# Mutating an antibody Fv against a small metal-binding protein

The target was a small metal-binding protein from Thermoplasmatales, and the sequence used may represent one domain of it.

Target sequence: MTYYFKCRDLGWDCSFEHHAEKREDLYPRIRIHFHYAHATNEISDEMMKKIDSVITEGERRDDLPI

The binder was an antibody Fv, made of a heavy-chain and a light-chain variable domain.

Starting design: VH: QVQLQQSGPRLVRPSQTLSLTCAISGDSVSSSSVHWSWIRQSPSRGLEWLGRTLYRSSWLNDYAVSVKSRITVNPDTSRNQFTLQLNSVTPEDTALYYCARLEDGTGNGLDIYWGQGTLVTVSS VL: QSALTQPASVSGSPGQSITISCTGTSSDDVDLDAVTWYQQHPDKAPKVLLYYVSFRESGVSSRFSGSKSGNTASLTISGLQAEDQADYHCSSIAKNPAEVFGGGTKLTVL

Folding the sequences together gives this model.
């Protein structure tokens, strides 16, 4: 089972995507991305709910980056 | 391919404003997922991140606490460049100044491009 | 004083392995998952070696590797070569200010 996050699913013009084998392993990388790309030092509870709502799951695709 | 070309004066007198320009080719200053930074380097302080600008629906800025009262980083979309202004300079602001482009939005990578550097001396 | 602490200098002989540390202070809330390592030769801009602790930039030799444990990130250079003589910097994100650099490490190849 692989979990996927696409930053564009938040409604932003942003190409960032990330995947992990455990859902909880997505969040460290998402926090780093928000800092660098969205000038967000702390992700609010409201934003975290939006992030959680766009995470999807499925079988791992062979063409995924690391 | 992205390139960053710096320009500006190399000598600034104490109490004046240091102004540097970073011209961008191969990308837009308003490009999404990208931020545009100023970093300086001196023997006494090493590398020091000063601040950044980025565009997300509106222009956003973020500045180092050590210079926050004196710094401004401005984008210029018409000239496709961004600038550094550092007010009320002292000799402690003497450093090699770099502009940089950082992108965290393509695959798993972090793309960083640096300008060529501008040595600025603050002296009477 | 930097929120990331590096040794001022490290030395090694050709063929050896050396490690450069980058230690965060708890007072600055430094995120060590975001550590980036740079190599800088004299009169050159810094060049990215590793990002996000252990991911190697394209074109960087596999002799360069990174790890973290606890509050310390580490850059390891194996098979040390004369051209590895340079300054090495770590950086990461912090709660306030947004980005921070270590003080730098001068590597001497004897």
């Amino acid at each position: 089972m692989t979990y996927y996050f696409k930053c564009r699913d938040l409604g932003w013009d942003c190409s960032f995507e990330h995947h992990a084998e455990k859902r909880e392993d997505l969040y460290p990388r998402i926090r780093i991305h928000f800092h660098y790309a969205h000038a967000t030092n702390e992700i609010s509870d409201e934003m975290m709910k939006k992030i959680d709502s766009v995470i999807t799951e499925g079988e791992r695709r062979d063409d995924l980056p690391i | 391919q992205v390139q960053l070309q710096q320009s500006g004066p190399r000598l600034v007198r104490p109490s004046q404003t240091l102004s540097l320009t970073c011209a961008i080719s191969g990308d837009s200053v308003s490009s999404s997922s990208v931020h545009w930074s100023w970093i300086r380097q001196s023997p006494s302080r090493g590398l020091e991140w000063l601040g950044r600008t980025l565009y997300r629906s509106s222009w956003l800025n973020d500045y180092a606490v050590s210079v926050k009262s004196r710094i401004t980083v401005n984008p210029d979309t018409s000239r496709n460049q961004f600038t550094l202004q550092l007010n009320s300079v002292t000799p402690e602001d003497t450093a090699l100044y770099y502009c940089a482009r950082l992108e965290d939005g393509t695959g798993n990578g972090l793309d960083i491009y640096w300008g060529q550097g501008t040595l600025v001396t603050v002296s009477s | 004083q930097s929120a990331l602490t590096q040794p001022a200098s490290v030395s090694g002989s050709p063929g050896q392995s050396i490690t450069i540390s980058c230690t965060g202070t708890s007072s600055d809330d430094v995120d060590l998952d975001a550590v980036t390592w740079y190599q800088q030769h004299p009169d050159k801009a810094p060049k990215v070696l590793l990002y996000y602790v252990s991911f190697r930039e394209s074109g960087v030799s596999s002799r360069f590797s990174g790890s973290k444990s606890g509050n310390t990130a580490s850059l390891t250079i194996s098979g040390l070569q004369a051209e590895d003589q340079a300054d090495y910097h770590c950086s990461s994100i912090a709660k306030n200010p947004a980005e921070v650099f270590g003080g730098g490490t001068k590597l001497t190849v004897l």

Residues are numbered sequentially along each chain, not by an antibody scheme. The site on the target centred on a helix bearing P28, R29, I32, H33 and H35 through H38. Around it lay the strand residue E17 and the loop residues D13 through F16, A39, N41, P65 and I66. Binding was never measured; all structures and outcomes here were computed by structure prediction. Each trial mutated the running best, initially the starting design, and was compared with it.

Trial 1. The mutations were heavy-chain D104K + light-chain D33R. Heavy-chain D104, in CDR-H3, formed a salt bridge with target R29, hydrogen-bonded to target H33 and lay against target Y36. Light-chain D33, in CDR-L1, grazed target P28 and I32. The pair was predicted to diminish binding and was dropped. The variant could not be placed reliably on the target. Repulsion between the new positive charges and target R29 is plausible, but neither mutation was tested alone.

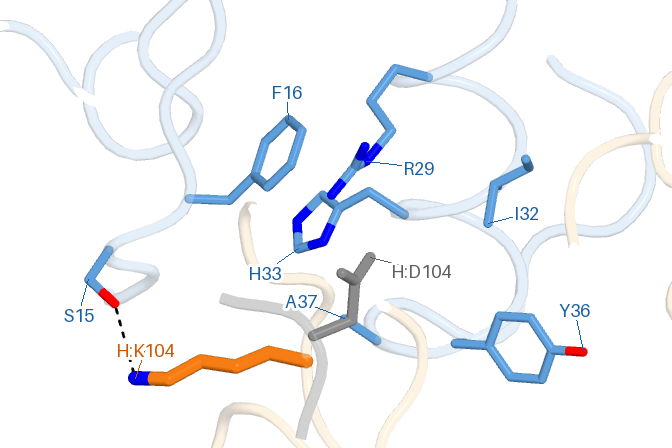
Heavy-chain D104K near target R29, H33 and Y36, with the old side chain gray, the new one orange and target residues blue. These views use one predicted model apiece and draw its polar contacts as dashes; the text follows the consensus of the predictions, so the two can differ.

Trial 2. Heavy-chain N108D + I112L changed CDR-H3, where the asparagine brushed target P65 and the isoleucine had no lasting target contact. Predicted affinity stayed about level, so the starting design was retained. Neither new side chain engaged the target steadily, suggesting that these positions contributed little in this pose.

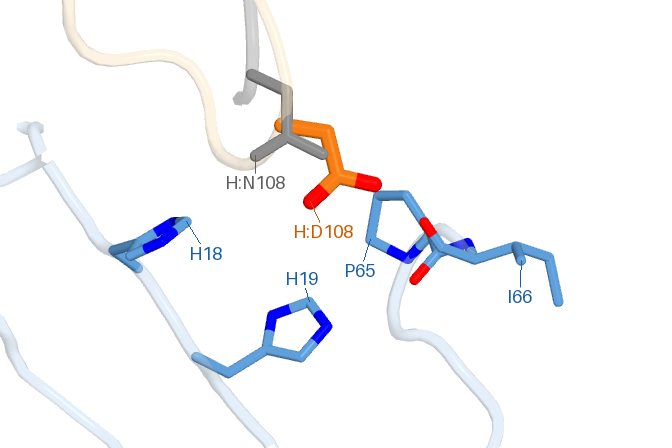
Heavy-chain N108D with target H18, H19, P65 and I66.

Trial 3. In heavy-chain T106S + N108D, the original CDR-H3 residues made only glancing contact, the threonine with target S15 and the asparagine with target P65. No appreciable change in binding was predicted, and the pair was set aside. The serine still skimmed target S15, while the aspartate found no steady partner. There was probably little here to lose.

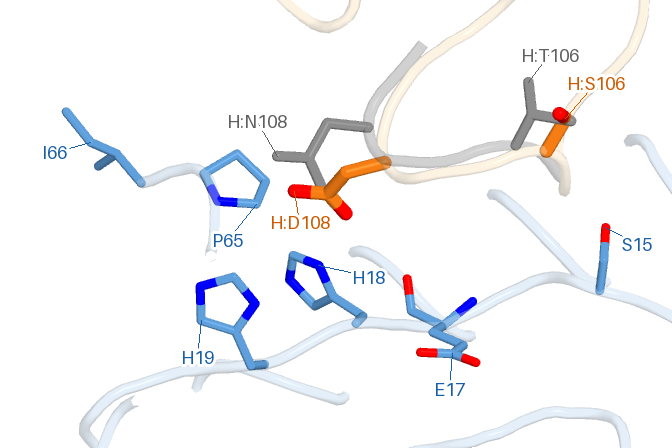
Heavy-chain T106S + N108D with target S15, E17, H18 and P65.

Trial 4. Heavy-chain G107S + G109T added side chains to CDR-H3. The first glycine just reached target E17, and the second had no consistent contact. Together the mutations were expected to enhance affinity, and the variant became the running best. The serine formed a backbone-to-backbone hydrogen bond with target E17 and rested against target P65, while the threonine grazed target R29. Elsewhere, hydrogen bonds appeared from heavy-chain S33 to target A37 and from light-chain K95 to target N41, while that from heavy-chain G105 to target S15 disappeared. Replacing glycine restricts a backbone and may have steadied the loop, although the credit cannot be divided.

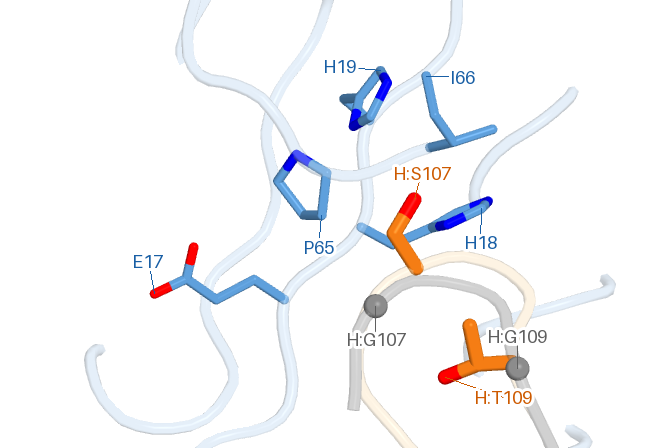
Heavy-chain G107S + G109T near target E17, H18 and P65, with the old binder superimposed on the new pose.

Trial 5. Next came heavy-chain H35T + light-chain A98H. The CDR-H1 histidine leaned on target Y36 and hydrogen-bonded to its backbone, while the backbone of the CDR-L3 alanine bonded to target H35. This combination was predicted to boost binding and was carried forward. The smaller threonine kept the hydrogen bond without the packing, and light-chain H98 added packing against target H35. Heavy-chain L54 settled against target H38 and A39, although heavy-chain S33 let go of target A37. Either mutation, or both, may have allowed a closer fit around the end of the helix.

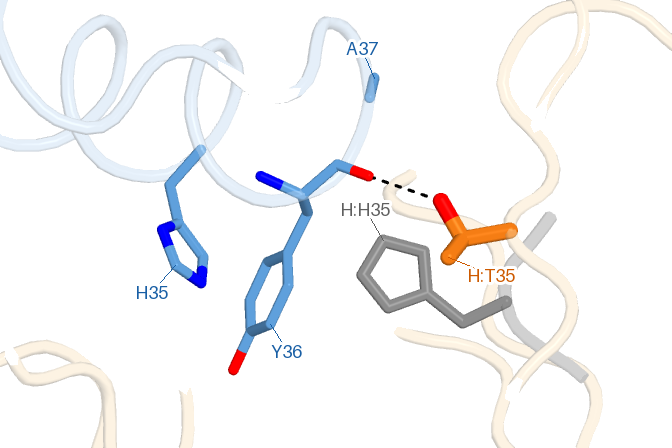
Heavy-chain H35T with target H35, Y36 and A37.

Trial 6. Heavy-chain D104H + light-chain A34G replaced the aspartate that engaged target R29, H33 and Y36, along with a CDR-L1 alanine that sat against target I32. The variant was expected to have reduced affinity and was not kept. The histidine bonded to target H33 and nestled among target F16, H33 and Y36, but the salt bridge was gone. The glycine scarcely reached target I32, and light-chain Y52 lost its bond to target R29 and its packing against target Y36. These losses apparently outweighed new salt bridges from light-chain D31 and D33 to target R31.

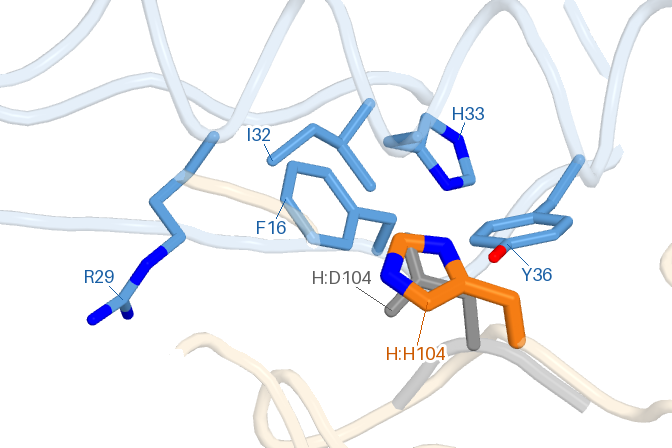
Heavy-chain D104H with target F16, R29, H33 and Y36.

Trial 7. Heavy-chain N108D + L110R altered an asparagine that by now hydrogen-bonded to target R29 and a CDR-H3 leucine lying against target Y36. Diminished binding was predicted, so the running best stood. The aspartate gained a salt bridge with target R29 and a hydrogen bond to target H18. The arginine still met target Y36, but light-chain Y52 no longer did. Since heavy-chain N108D had been tolerated earlier, albeit in another background, the likelier cause was a charge replacing leucine beside the aromatic ring.

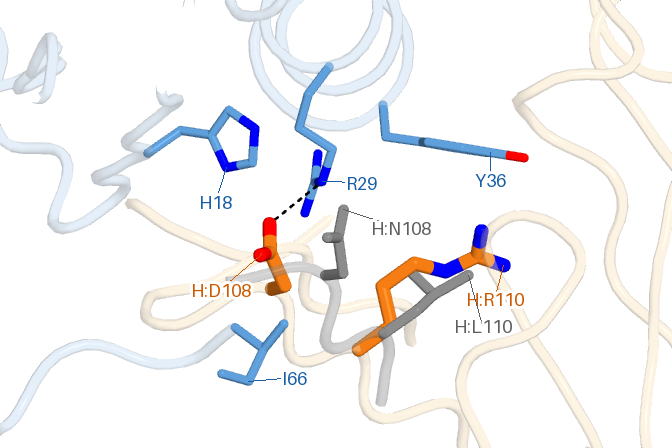
Heavy-chain N108D + L110R with target H18, R29, Y36 and I66.

Trial 8. Heavy-chain D104H + T106S exchanged the salt-bridge partner of target R29 and a threonine that now rested against target E17. Affinity was expected to remain much the same, and neither mutation was adopted. The histidine made the same contacts as in trial 6, while the serine packed against target S15 and bonded to it through the backbone. The salt bridge was therefore dispensable in this combination, perhaps because the new contacts compensated.

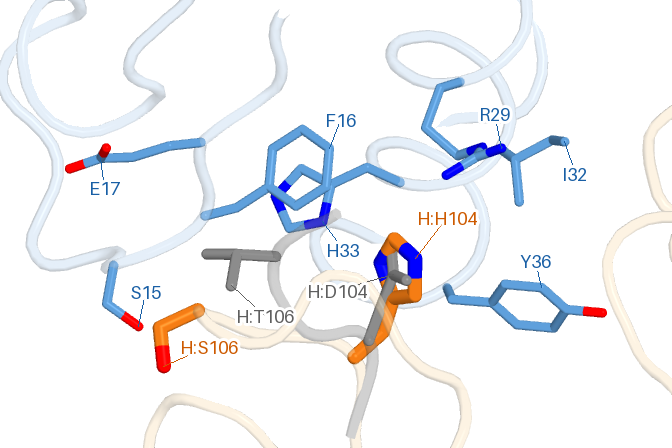
Heavy-chain D104H + T106S with target S15, F16, E17, R29 and H33.

Trial 9. The mutations were heavy-chain R52W + light-chain E99Q. The CDR-H2 arginine bonded to the backbone of target H35 and touched target A39, while the CDR-L3 glutamate lay at the fringe of target H35 and Y36. Predicted binding hardly moved, leaving the running best in place. The tryptophan lay against target H35 and Y36, and the glutamine made no persistent contact. Aromatic packing may have made up for the missing hydrogen bond.

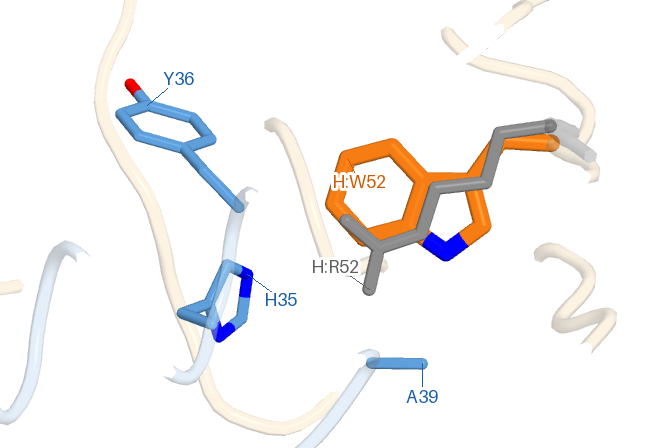
Heavy-chain R52W with target H35, Y36 and A39.

Trial 10. Heavy-chain S32Y + R56L changed a CDR-H1 serine touching target D13 and a CDR-H2 arginine that covered target A37 and H38 and bonded to the former's backbone. The pair was predicted to leave affinity essentially unchanged and was not retained. The tyrosine spread across target W12, D13 and C14, whereas the leucine held only target H38. Heavy-chain S33 took over the bond to target A37, so gains and losses may have cancelled.

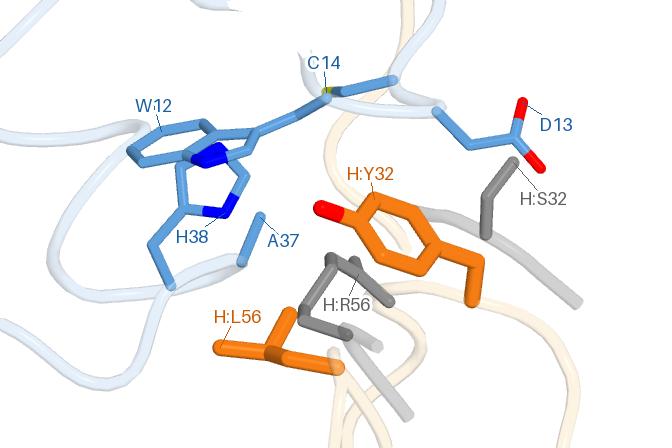
Heavy-chain S32Y + R56L with target W12, D13, C14, A37 and H38.

Trial 11. Both mutations in heavy-chain R52I + L54E fell in CDR-H2. The arginine bonded to the backbone of target H35, and the leucine lay across target A37, H38 and A39. They were expected to reduce affinity sharply and were discarded. No dependable pose emerged, so contacts cannot explain the result. Isoleucine offers neither arginine's hydrogen bonding nor tryptophan's broad face, and glutamate would put a charge where leucine had packed; either could have been costly.

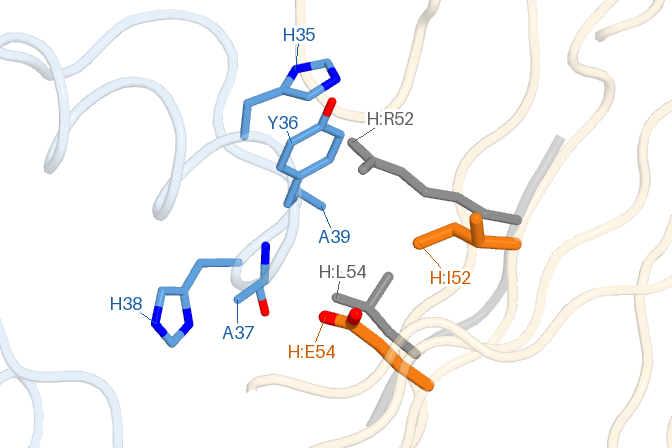
Heavy-chain R52I + L54E near target H35 through A39, with the variant superimposed on the earlier design's pose.

Trial 12. Heavy-chain S107G + light-chain D33L restored a CDR-H3 glycine and made a CDR-L1 position nonpolar. The serine by now only skimmed target E17, H18, H19 and P65, and the aspartate grazed target P28 and I32. The prediction was a boost in binding, making this the running best. The leucine packed against target P28 and I32, the glycine lightly touched target P65 and I66, and light-chain H98 loosened from target H35. Leucine plausibly suited the nonpolar patch better than a carboxylate did, though the restored glycine may also have helped.

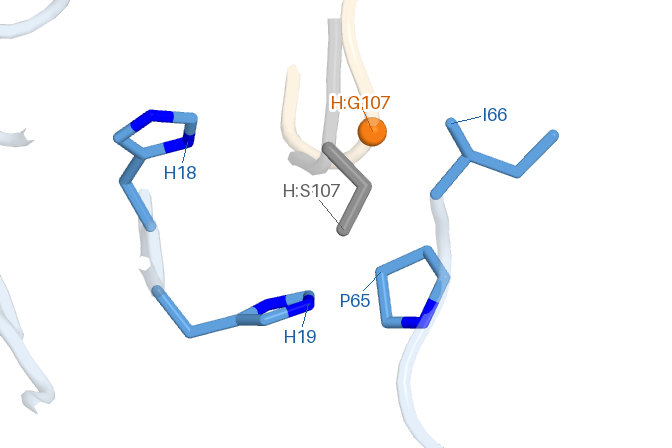
Heavy-chain S107G with target H18, H19, P65 and I66.

Trial 13. Heavy-chain G105F + L110F brought aromatic rings into CDR-H3. The glycine's backbone had bonded to target R29, and the leucine had rested against target Y36. Binding was predicted to diminish greatly, and the pair was dropped. Heavy-chain F110 kept the tyrosine contact, but heavy-chain F105 merely brushed target S15 and F16. Neighbouring heavy-chain D104 lost its salt bridge and its packing against target Y36. The added bulk probably distorted the loop's fit along the helix.

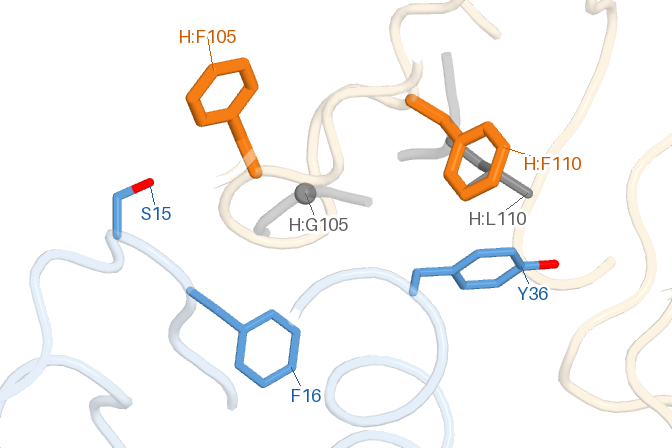
Heavy-chain G105F + L110F with target S15, F16 and Y36.

Trial 14. Heavy-chain L54H + light-chain I93M replaced the leucine covering target A37 through A39 and a CDR-L3 isoleucine set against target I32, H35 and Y36. A large reduction in affinity was expected, so the running best was unchanged. The histidine hydrogen-bonded to target A37 and H38, and the methionine kept the isoleucine's partners while adding a backbone bond to target Y36. Heavy-chain R56, however, lost contacts with target A37 and H38. These exchanges do not readily explain so large a drop; the branched aliphatic side chains may simply have fitted better.

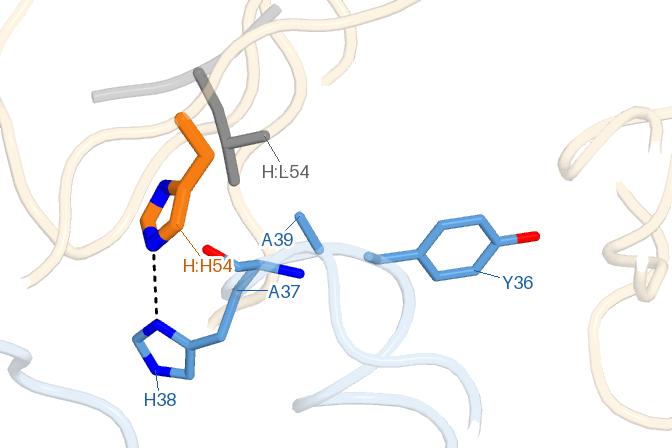
Heavy-chain L54H with target Y36, A37, H38 and A39.

Trial 15. In heavy-chain S33E + L60F, the original CDR-H1 serine made faint contact with target C14, S15 and A37, and the CDR-H2 leucine sat against target A39. The mutations were predicted to be roughly neutral and were left behind. The glutamate packed against target C14 and S15 and hydrogen-bonded to the latter, while the phenylalanine stayed on target A39. The new bonds may only have repaid the cost of stripping water from a carboxylate.

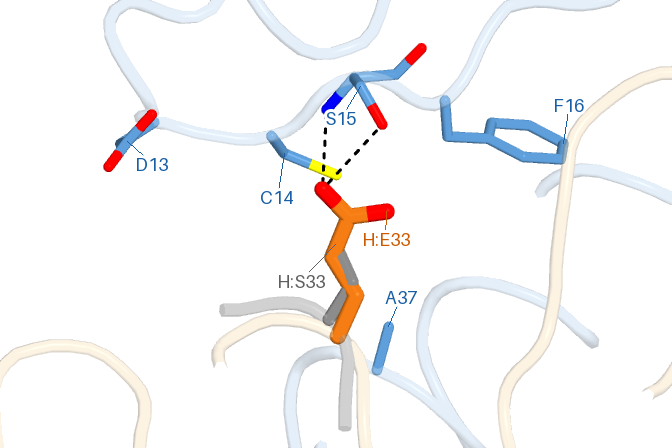
Heavy-chain S33E with target D13, C14, S15 and A37.

Trial 16. Heavy-chain D104H + light-chain H98P changed the aspartate paired with target R29 and a histidine now in only light contact with target H35. They were expected to reduce affinity and were not kept. Heavy-chain H104 again lay among target F16, H33 and Y36, and the proline grazed target H35 and N41. The salt bridge vanished, as did the bond from heavy-chain G105 to target R29, and heavy-chain T106 shifted from target E17 to S15. This loop rearrangement, the proline or both could have been responsible.

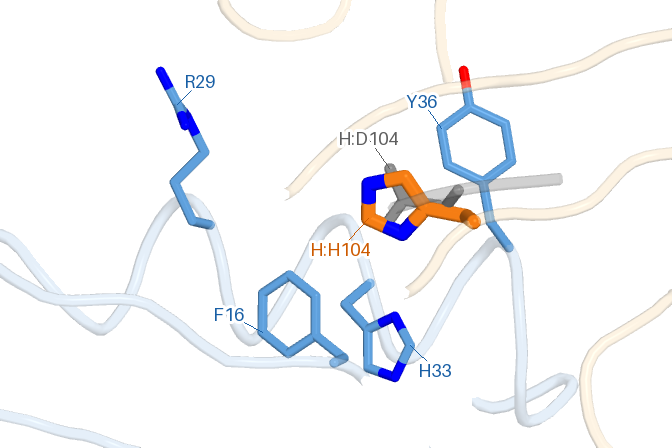
Heavy-chain D104H beside target F16, R29, H33 and Y36.

Trial 17. Heavy-chain D104H + light-chain H98E replaced the same residues, the salt-bridge partner of target R29 and the histidine near target H35. This pair was predicted to diminish binding severely and was rejected. CDR-H3 rearranged much as in trial 16, and the glutamate only just reached target H35. Because the two variants differed only at light-chain position 98, glutamate appeared less suitable than proline in this background, though the contacts did not reveal why.

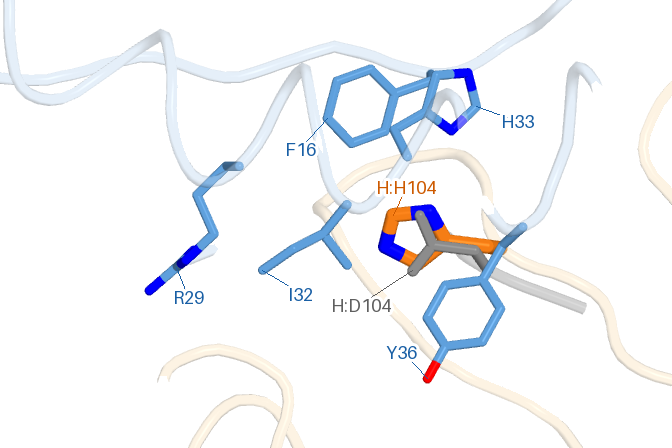
Heavy-chain D104H with target F16, R29, I32, H33 and Y36.

The best design overall came from trial 12. It carried heavy-chain H35T + G109T and light-chain D33L + A98H, with heavy-chain position 107 back at glycine. Together these mutations were expected to enhance affinity greatly over the start, and the interface was modelled with moderate confidence.

Final design: VH: QVQLQQSGPRLVRPSQTLSLTCAISGDSVSSSSVTWSWIRQSPSRGLEWLGRTLYRSSWLNDYAVSVKSRITVNPDTSRNQFTLQLNSVTPEDTALYYCARLEDGTGNTLDIYWGQGTLVTVSS VL: QSALTQPASVSGSPGQSITISCTGTSSDDVDLLAVTWYQQHPDKAPKVLLYYVSFRESGVSSRFSGSKSGNTASLTISGLQAEDQADYHCSSIAKNPHEVFGGGTKLTVL

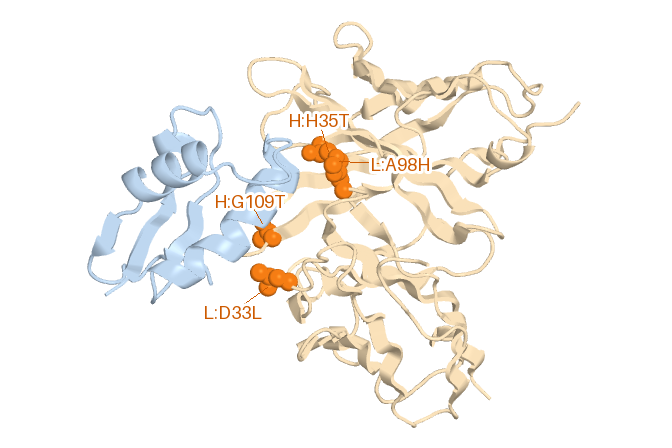
The whole final complex, with the target pale blue, the binder pale orange and side chains that differ from the start as orange spheres.

Against this target, the predictions favored nonpolar cover along the helix. Light-chain L33, A34, Y52 and I93 gathered around target I32, and heavy-chain L102 and L110 joined the last two at target Y36. Heavy-chain L54 covered target A37 through A39. Hydrogen-bond donors at heavy-chain T35, R52 and R56 held the backbone at the end of the helix, although tryptophan at heavy-chain position 52 and leucine at 56 were tolerated. Target R29 was met by heavy-chain D104, N108 and the backbone of heavy-chain G105, and no variant replacing that aspartate came out ahead. Heavy-chain T109 and light-chain H98 belonged to favored pairs despite little direct contact in the final model.

Because mutations came in pairs, the cautions apply to combinations. The predictions disfavored those that put positive charge at heavy-chain 104 and light-chain 33, charge at heavy-chain 54 or 110, or aromatic bulk at heavy-chain 105 and 110. They also disfavored exchanging heavy-chain L54 and light-chain I93 together, and pairing heavy-chain H104 with light-chain G34, P98 or especially E98. Extra contacts with target W12 through S15 brought no net predicted gain, so the favored binder fitted the helix closely with aliphatic side chains and kept polar partners for target R29, H33 and the exposed backbone.